# Nanobody substitutions against glucose-1-phosphate adenylyltransferase

The target is glucose-1-phosphate adenylyltransferase from Lactobacillales, possibly a single domain of it: MEYIGEDNELHSRDRSWKIYSKNLIAPPNFITEEASVKNSLVVDGCFVSGKVNHSILSTNVQVKKDAEITDSFIMSGAIIGEGAKIKRAIVGENAVIGDGVEIDGTGKDVQVVGYNEVVGVPNED

The starting nanobody, numbered sequentially along its chain: DVQLQESGGGLVQAGGSLRLSCAASGSIDDFYVMGWWRQAPGKEREFVARITRSGPKKLADSVKGRFTISIDSAENTLALQMNRLKPEDTAVYYCFASNGRNYWGQGTQVTVSS

The predicted pose of the binder on its target:
């Protein structure tokens, strides 16, 4: 598990950040130069190319380019599409959030996307 | 731009089987979701089956136990095995894939005669 960012921003090559990982099998996180990760916990195996603030990313989460995640818990294996905006939400294991999808729990209850749920595709029911 | 092409449709007697295939112009490993929807005359397009990249499958209740969805990575195709076909399965079957952007095939006609 990796906590990144203390106050406001993370430079991926900054020696001031503290990385802690206990998963002997999981690959290290990959955080692109375009990414911004602040006040967040990032577990091993994540690919992050978007903005993540005050959130938890579990194992093997993918955050695509220009996605924005705030005040959210993203469970293992979830995929967050390009430009998706996730705020005050729980995204279940292996859920797929399509490009540009907005999930916003601000002001009311936390929004929940269930495990294996796919958002932004044609109705499955 | 990704193109999807269905094949394997046709006319079949009730109780028979068909196998649909969907080929993608790019690698199917780039998609998060692939699946099949169908549209009968005069009806809305409805869900049949889908598979996510992590493996989980979902099938519509009306086809559970009769249809099987699968990925053939070596052939770069999505397949739908349809067994014990019924006249109500008659529809145009559309391949669907998403990498965050949604792509549809042109559709293949399946006709099940009584």
């Amino acid at each position: 598990m990796e906590y990144i960012g203390e106050d406001n921003e993370l430079h991926s090559r900054d020696r001031s950040w503290k990385i802690y990982s206990k998963n002997l099998i999981a690959p290290p996180n990959f955080i692109t130069e375009e990414a911004s990760v602040k006040n967040s916990l990032v577990v091993d195996g994540c690919f992050v190319s978007g903005k993540v603030n005050h959130s938890i990313l579990s194992t093997n989460v993918q955050v695509k380019k220009d996605a924005e995640i705030t005040d959210s818990f993203i469970m293992s294996g979830a995929i967050i599409g390009e430009g998706a905006k996730i705020k005050r939400a729980i995204v279940g294991e292996n859920a797929v959030i399509g490009d540009g999808v907005e999930i916003d729990g601000t002001g009311k209850d936390v929004q929940v996307v269930g495990y294996n749920e796919v958002v932004g595709v044609p109705n499955e029911d | 731009d990704v193109q999807l092409q269905e094949s394997g449709g046709g006319l079949v007697q009730a109780g028979g089987s068909l196998r649909l295939s969907c080929a993608a112009s790019g690698s199917i490993d780039d998609f998060y979701v692939m699946g099949w929807w169908r549209q009968a005359p005069g009806k809305e397009r409805e869900f049949v089956a889908r598979i996510t990249r992590s493996g989980p499958k979902k099938l519509a209740d009306s086809v559970k136990g009769r249809f099987t969805i699968s990925i053939d990575s070596a052939e770069n195709t999505l397949a739908l095995q349809m067994n014990r076909l019924k006249p109500e399965d008659t529809a145009v079957y559309y391949c669907f894939a998403s990498n965050g952007r949604n792509y549809w095939g042109q559709g293949t006609q399946v006709t099940v005669s009584s």

All structures here are computed, and every statement about binding comes from a prediction rather than a measurement.

## Trial 1: N99R

N99R is predicted to strengthen binding. In the binder's CDR3, Asn99 only grazes the target's Asp99. Arginine forms salt bridges with both that aspartate and the target's Glu82, and adds a hydrogen bond between its backbone and that of Asp99. A long, positively charged side chain is a natural partner for two nearby carboxylates, which probably accounts for the gain. This variant becomes the incumbent.

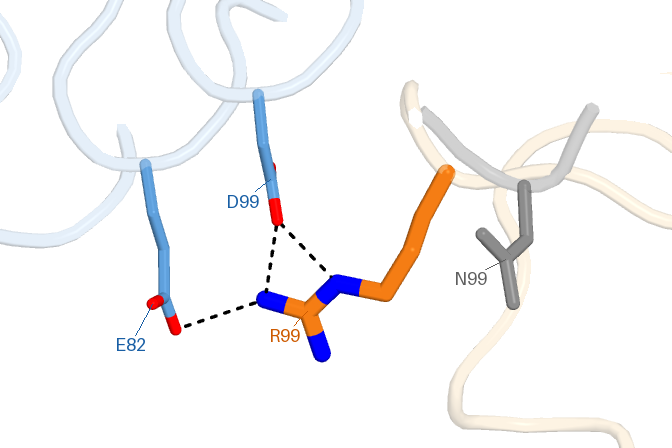
N99R beside the target's Glu82 and Asp99, with the old side chain in gray, the new one in orange and target residues in blue. Only one of the repeated predictions is pictured each time, with dashes for its possible hydrogen bonds; the text goes by what most predictions agree on, which may be fewer bonds.

## Trial 2: G100S

G100S underperforms the incumbent in silico. The binder's Gly100, also in CDR3, makes only glancing contact with the target's Gly98, Asp99 and Gly120. The serine variant cannot be placed on the target with confidence, so there are no new contacts to interpret and the cause remains unclear. Glycine stays.

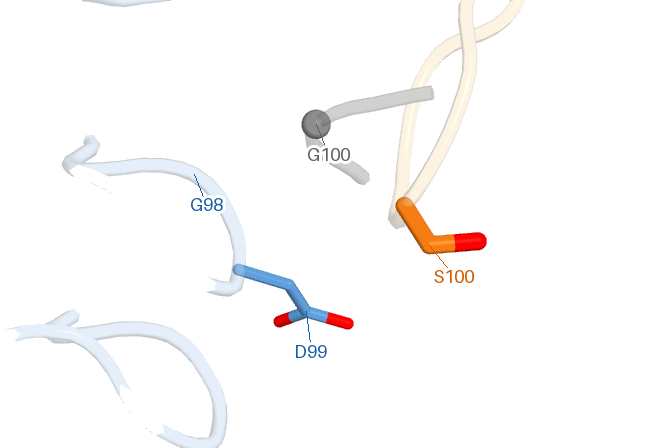
G100S near the target's Gly98 and Asp99, with the variant laid onto the earlier design's pose.

## Trial 3: R53S + S54N

Together, R53S + S54N are predicted to boost binding. In CDR2, Arg53 holds a positive charge close to the target's Lys64, whereas serine is neutral and just brushes the target's Ile79. Next door, Ser54 hardly engages the target's Gly77, Ile79 and Asn94. Asparagine hydrogen-bonds to the backbones of Gly77 and Asn94 and rests against Ile79 and Asn94. The binder's Asn102 also picks up contact with the target's Pro122.

Relief of charge repulsion and the new hydrogen bonds could each help, but their contributions cannot be separated here. Both substitutions are carried forward.

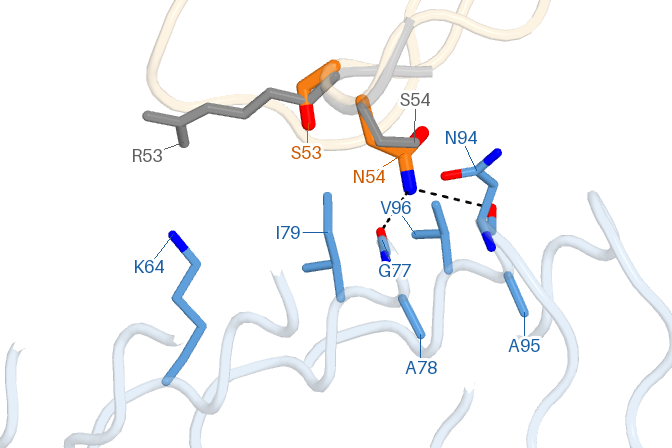
R53S + S54N with the target's Lys64, Gly77, Ile79 and Asn94.

## Trial 4: T52M

With T52M, binding is predicted to weaken. Thr52 in CDR2 lies against the target's Val96, and methionine keeps that contact while reaching on to Asn116 and Val118. However, the binder's Arg50 loses its hydrogen bond to the backbone of the target's Asn116. The longer side chain may be intruding where Arg50 needs to sit, at a cost that extra packing does not repay. The incumbent stands.

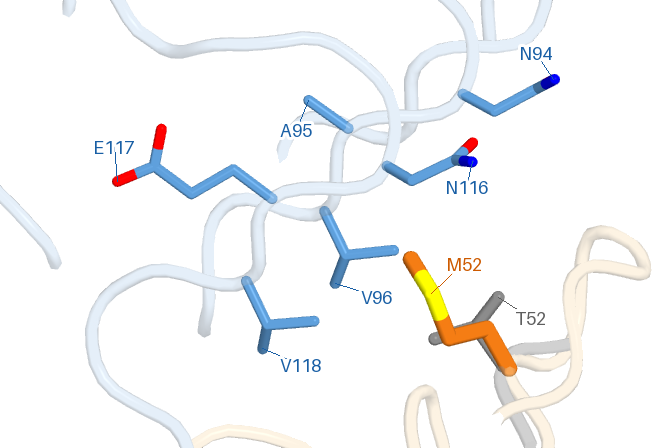
T52M among the target's Val96, Asn116 and Val118.

## Trial 5: V33E

V33E is predicted to diminish binding sharply. Val33 in CDR1 nestles against the target's Val118 and Val121, and the glutamate variant has no reliable pose. A likely explanation is that a carboxylate pressed against two valines gives up its water without finding a polar partner. Valine is retained.

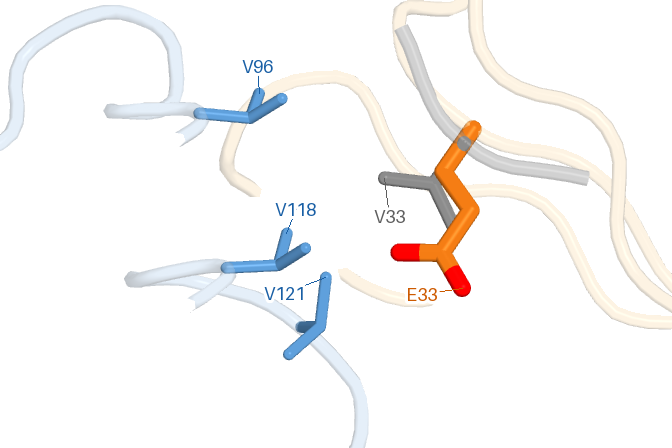
V33E next to the target's Val96, Val118 and Val121.

## Trial 6: G100K

G100K leaves predicted binding essentially unchanged. Where the binder's glycine skims the surface, lysine lies against the target's Asp99, though without forming a salt bridge. Meanwhile the binder's Tyr32 loses contact with the target's Gly98, and its Asn102 with the target's Pro122, so gains and losses may cancel. Since lysine is tolerated, the earlier serine result cannot simply mean that this position has no room for a side chain. The incumbent keeps Gly100.

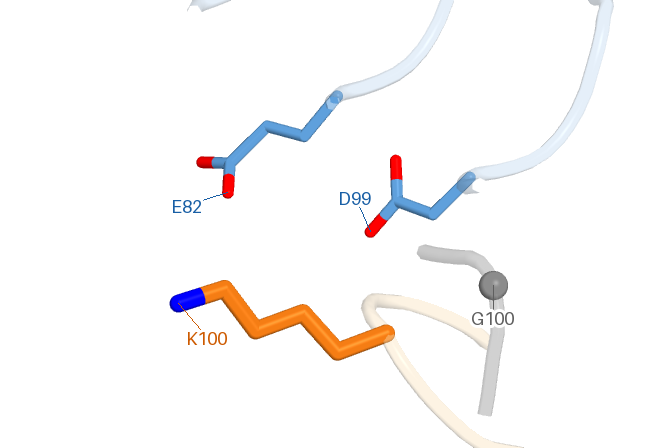
G100K near the target's Glu82 and Asp99, with the old binder laid onto the new pose.

## Trial 7: N54Y

In silico, N54Y underperforms the incumbent. The binder's Asn54 hydrogen-bonds to the target backbone at Gly77 and Asn94. Tyrosine makes neither bond and has only fleeting contact with the target's Asn60, Gln62, Ile79 and Asn94. Packing is also lost between the binder's Pro56 and the target's Asn116, and between its Asn102 and the target's Pro122. Exposed backbone seems better served by a compact amide than by a bulky ring, and Asn54 remains.

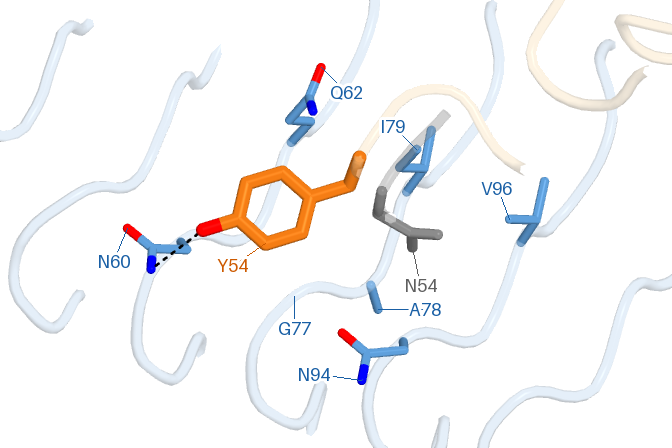
N54Y with the target's Asn60, Gln62, Gly77, Ile79 and Asn94.

## Trial 8: T52L

T52L is predicted to weaken binding. Leucine extends the threonine's contact with the target's Val96 to include Val118, but the binder's own Val33 loses its hold on Val118. The binder's Arg50 now packs against and hydrogen-bonds to the target's Asn123, giving up its bond to the Asn116 backbone and its salt bridge with Glu124. Methionine and leucine both cost that backbone bond, which suggests that hydrophobic bulk at position 52 displaces useful neighbors. The substitution is dropped.

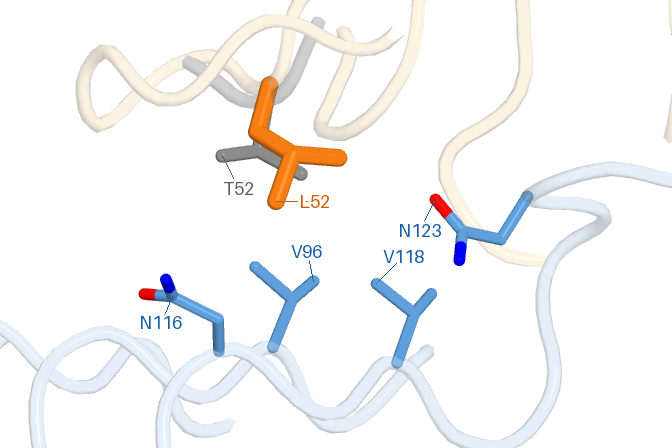
T52L with the target's Val96, Asn116, Val118 and Asn123.

## Trial 9: S98I + G100S

The pair S98I + G100S underperforms by a wide margin in silico. In the incumbent, both CDR3 residues sit lightly on the target: Ser98 by Gly120 and Val121, and Gly100 by Gly98, Asp99 and Gly120. The double variant yields no trustworthy pose. Isoleucine may crowd the loop, but G100S was already unfavorable alone in an earlier design, so the loss cannot be assigned to S98I. Neither is kept.

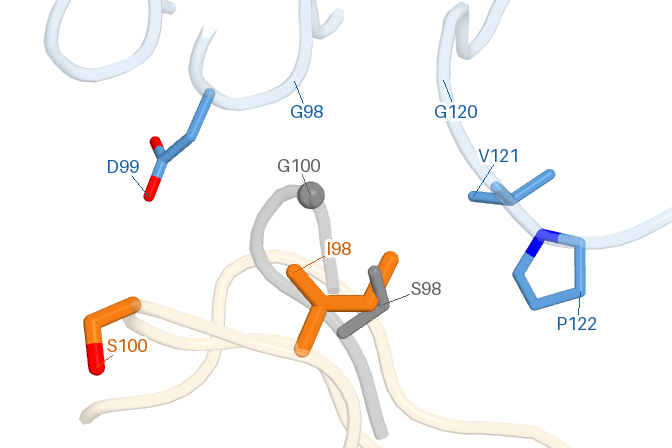
S98I + G100S near the target's Gly98, Asp99, Gly120 and Val121.

## Trial 10: Y32V + R50F

Y32V + R50F is predicted to weaken binding severely. Tyr32 in CDR1 spreads across the target's Lys64, Ile79, Gly81, Val96, Gly98 and Asp99, and hydrogen-bonds to Asp99. Arg50 in CDR2 bonds to the backbone of the target's Asn116 and forms a salt bridge with Glu124.

The variant has no dependable pose. Valine is presumably too small to cover the tyrosine's footprint, and phenylalanine offers neither charge nor a side-chain hydrogen bond donor. Either change, or both, could be responsible. The incumbent is unchanged.

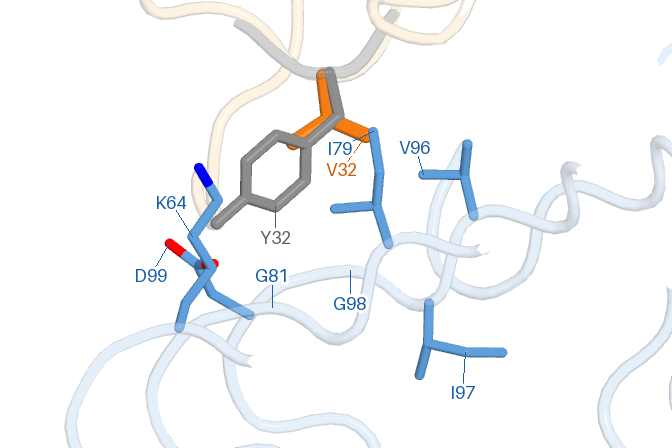
Y32V among the target's Lys64, Ile79, Gly81, Val96, Gly98 and Asp99, with the variant laid onto the earlier design's pose.

## Trial 11: R99N

Restoring the original residue with R99N is predicted to diminish binding. The binder's Arg99 pairs with the target's Glu82 and Asp99, while asparagine loses both salt bridges and the backbone hydrogen bond, leaving only slight contact with Asp99. The binder's Val33 also slips off the target's Val118 and Val121. Arginine is thus favored with either version of CDR2, supporting the charge-pairing explanation, and it stays.

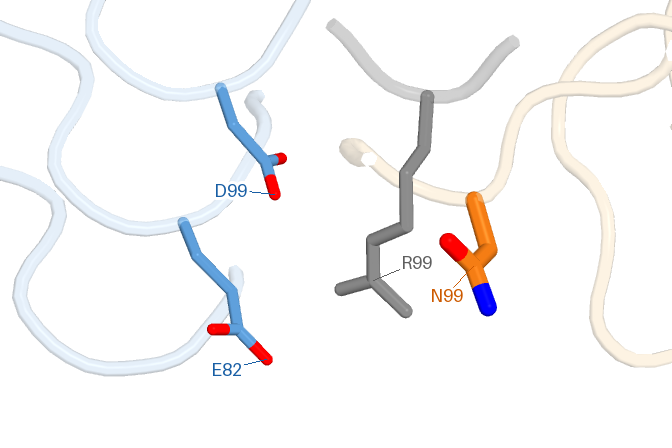
R99N beside the target's Glu82 and Asp99.

## Trial 12: T52N

T52N outperforms the incumbent in silico. Like threonine, asparagine rests on the target's Val96, but it also hydrogen-bonds to the backbone of Asn94. The binder's Asn54 gives up its own bond and packing there, and its Pro56 leaves the target's Asn116. In return, the binder's Arg50 and the backbone of its Lys57 gain hydrogen bonds to Asn116, and its Tyr32 gains one to the backbone of the target's Glu82.

Set against methionine and leucine, this suggests that position 52 suits a small polar residue that leaves Arg50 room to work. The Asn52 variant takes over as incumbent.

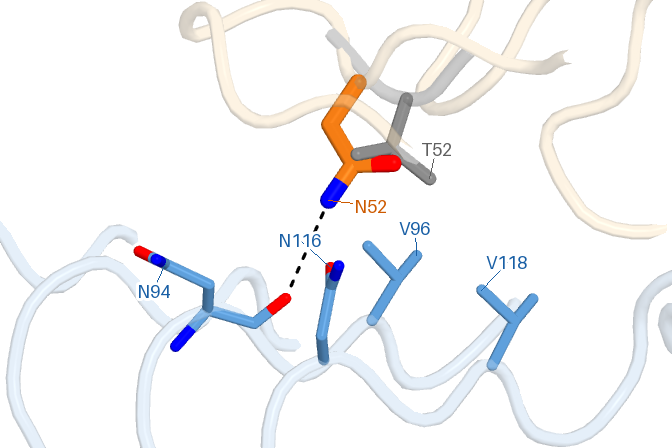
T52N with the target's Asn94, Val96, Asn116 and Val118.

## Trial 13: S98H

For S98H, the prediction is greatly diminished binding. The binder's Ser98 scarcely reaches the target's Val121. Histidine packs against the target's Gly98 and Val121 and hydrogen-bonds to the Asp99 backbone, and the backbone of the binder's Gly100 gains a bond to Asp99 too.

Established contacts suffer, though. The binder's Arg99 loses its backbone bond with Asp99, and its Tyr32 loses both the bond to the target's Glu82 and contact with Gly98. The ring may be competing for a patch that these residues use better. Serine is kept.

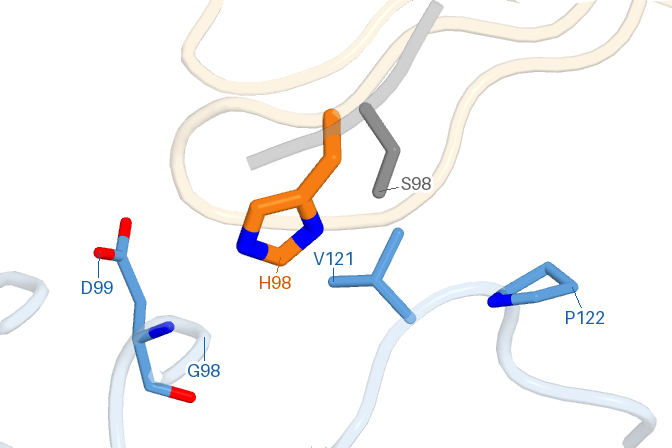
S98H with the target's Gly98, Asp99, Val121 and Pro122.

## Trial 14: P56V

P56V is predicted to boost binding. Proline and valine at this CDR2 position both lean on the target's Asn94, so the differences lie elsewhere. New hydrogen bonds run from the binder's Asn54 to the target's Gln62, from Asn102 to the target's Gly120 backbone, and from framework Trp37 to the target's Asn123 backbone. The binder's Asn52 and Asn54 stop packing against the target's Val96 and Ile79, respectively.

Removing proline's backbone constraint may let the binder settle differently, although the local contacts do not establish this. Val56 joins the incumbent.

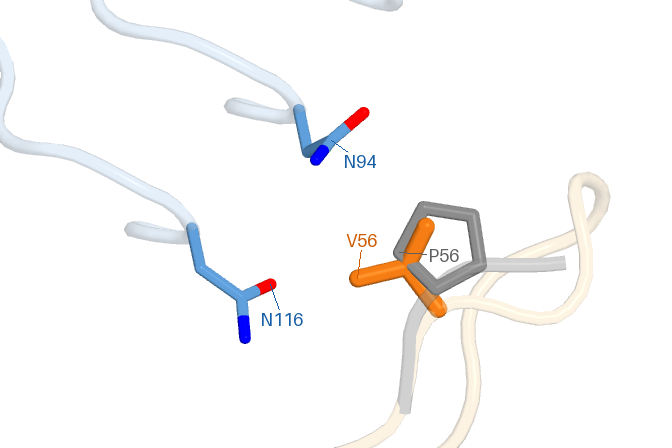
P56V beside the target's Asn94 and Asn116.

## Trial 15: K58R

K58R underperforms in silico. Lys58 in CDR2 forms a salt bridge with the target's Glu124, and arginine preserves it while adding some packing against the same residue. These contacts do not explain the loss. Lysine stays.

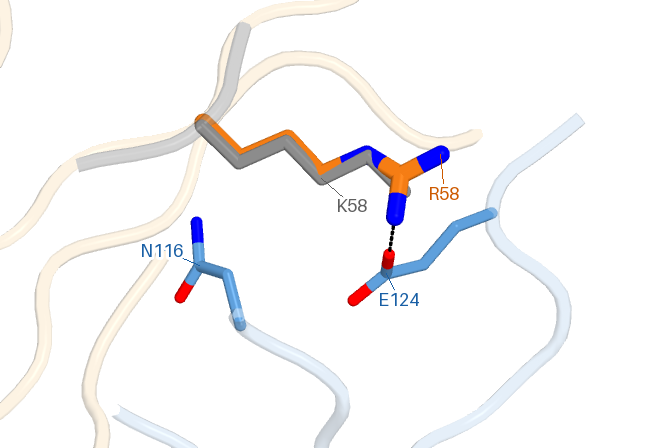
K58R near the target's Asn116 and Glu124.

## Trial 16: S98H

Tried on the incumbent that carries Val56, S98H is predicted to weaken binding. The binder's Ser98 has no consistent target contact here. Histidine packs against the target's Val118 and Val121, and the binder's Val33 gains contact with the target's Val96. The penalty is smaller than before, and the disruption of Tyr32 and Arg99 does not recur, so that cannot be the whole explanation. The contacts leave this loss unexplained, and Ser98 remains.

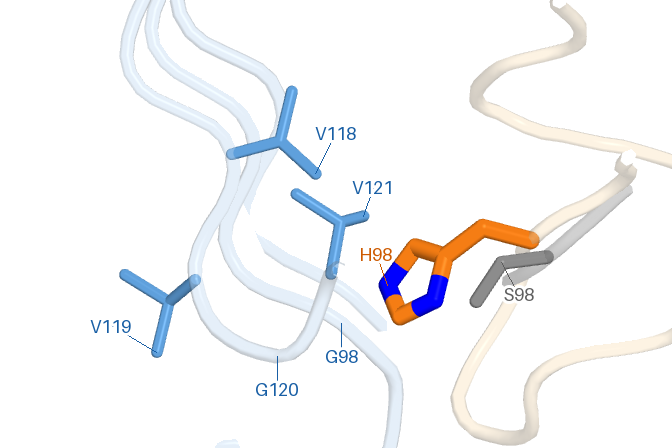
S98H with the target's Gly98, Val118, Gly120 and Val121.

## The resulting design

The best design is the one from trial 14, carrying T52N + R53S + S54N + P56V + N99R. It far outperforms the starting nanobody in silico, and its interface is modelled with confidence.

Its sequence: DVQLQESGGGLVQAGGSLRLSCAASGSIDDFYVMGWWRQAPGKEREFVARINSNGVKKLADSVKGRFTISIDSAENTLALQMNRLKPEDTAVYYCFASRGRNYWGQGTQVTVSS

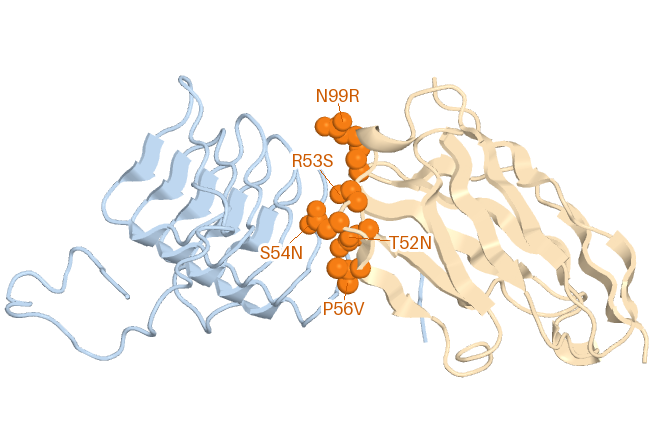
The final complex, with the target in pale blue, the binder in pale orange and side chains that differ from the start as orange spheres.

## What the predictions favor against this target

The binding site is made of target loops, and the predictions favor positive charge opposite their acidic residues: the binder's Arg99 for Glu82 and Asp99, and its Arg50 and Lys58 for Glu124. Identity matters as well as charge, since lysine is preferred to arginine at 58.

The binder's Tyr32 supplies a broad aromatic surface and hydrogen bonds, although it was never varied alone. Its Val33 provides a small hydrophobic partner for the target's Val118. Around the target's Val121 to Glu124, the binder's Trp37, Phe47, Phe96 and Trp104 provide aromatic packing, but none was tested by substitution.

In CDR2, the predictions favor compact amides at 52 and 54, valine over proline at 56, and, less certainly, a neutral residue at 53 near the target's Lys64. In CDR3, they favor serine at 98 and accept glycine or lysine at 100.

They disfavor negative charge at 33, larger hydrophobic side chains at 52, tyrosine at 54, histidine at 98, serine at 100, and replacing Tyr32 and Arg50 together with valine and phenylalanine. Extra packing alone is a poor guide to predicted binding here, particularly when it comes at the cost of a neighbor's hydrogen bond or salt bridge.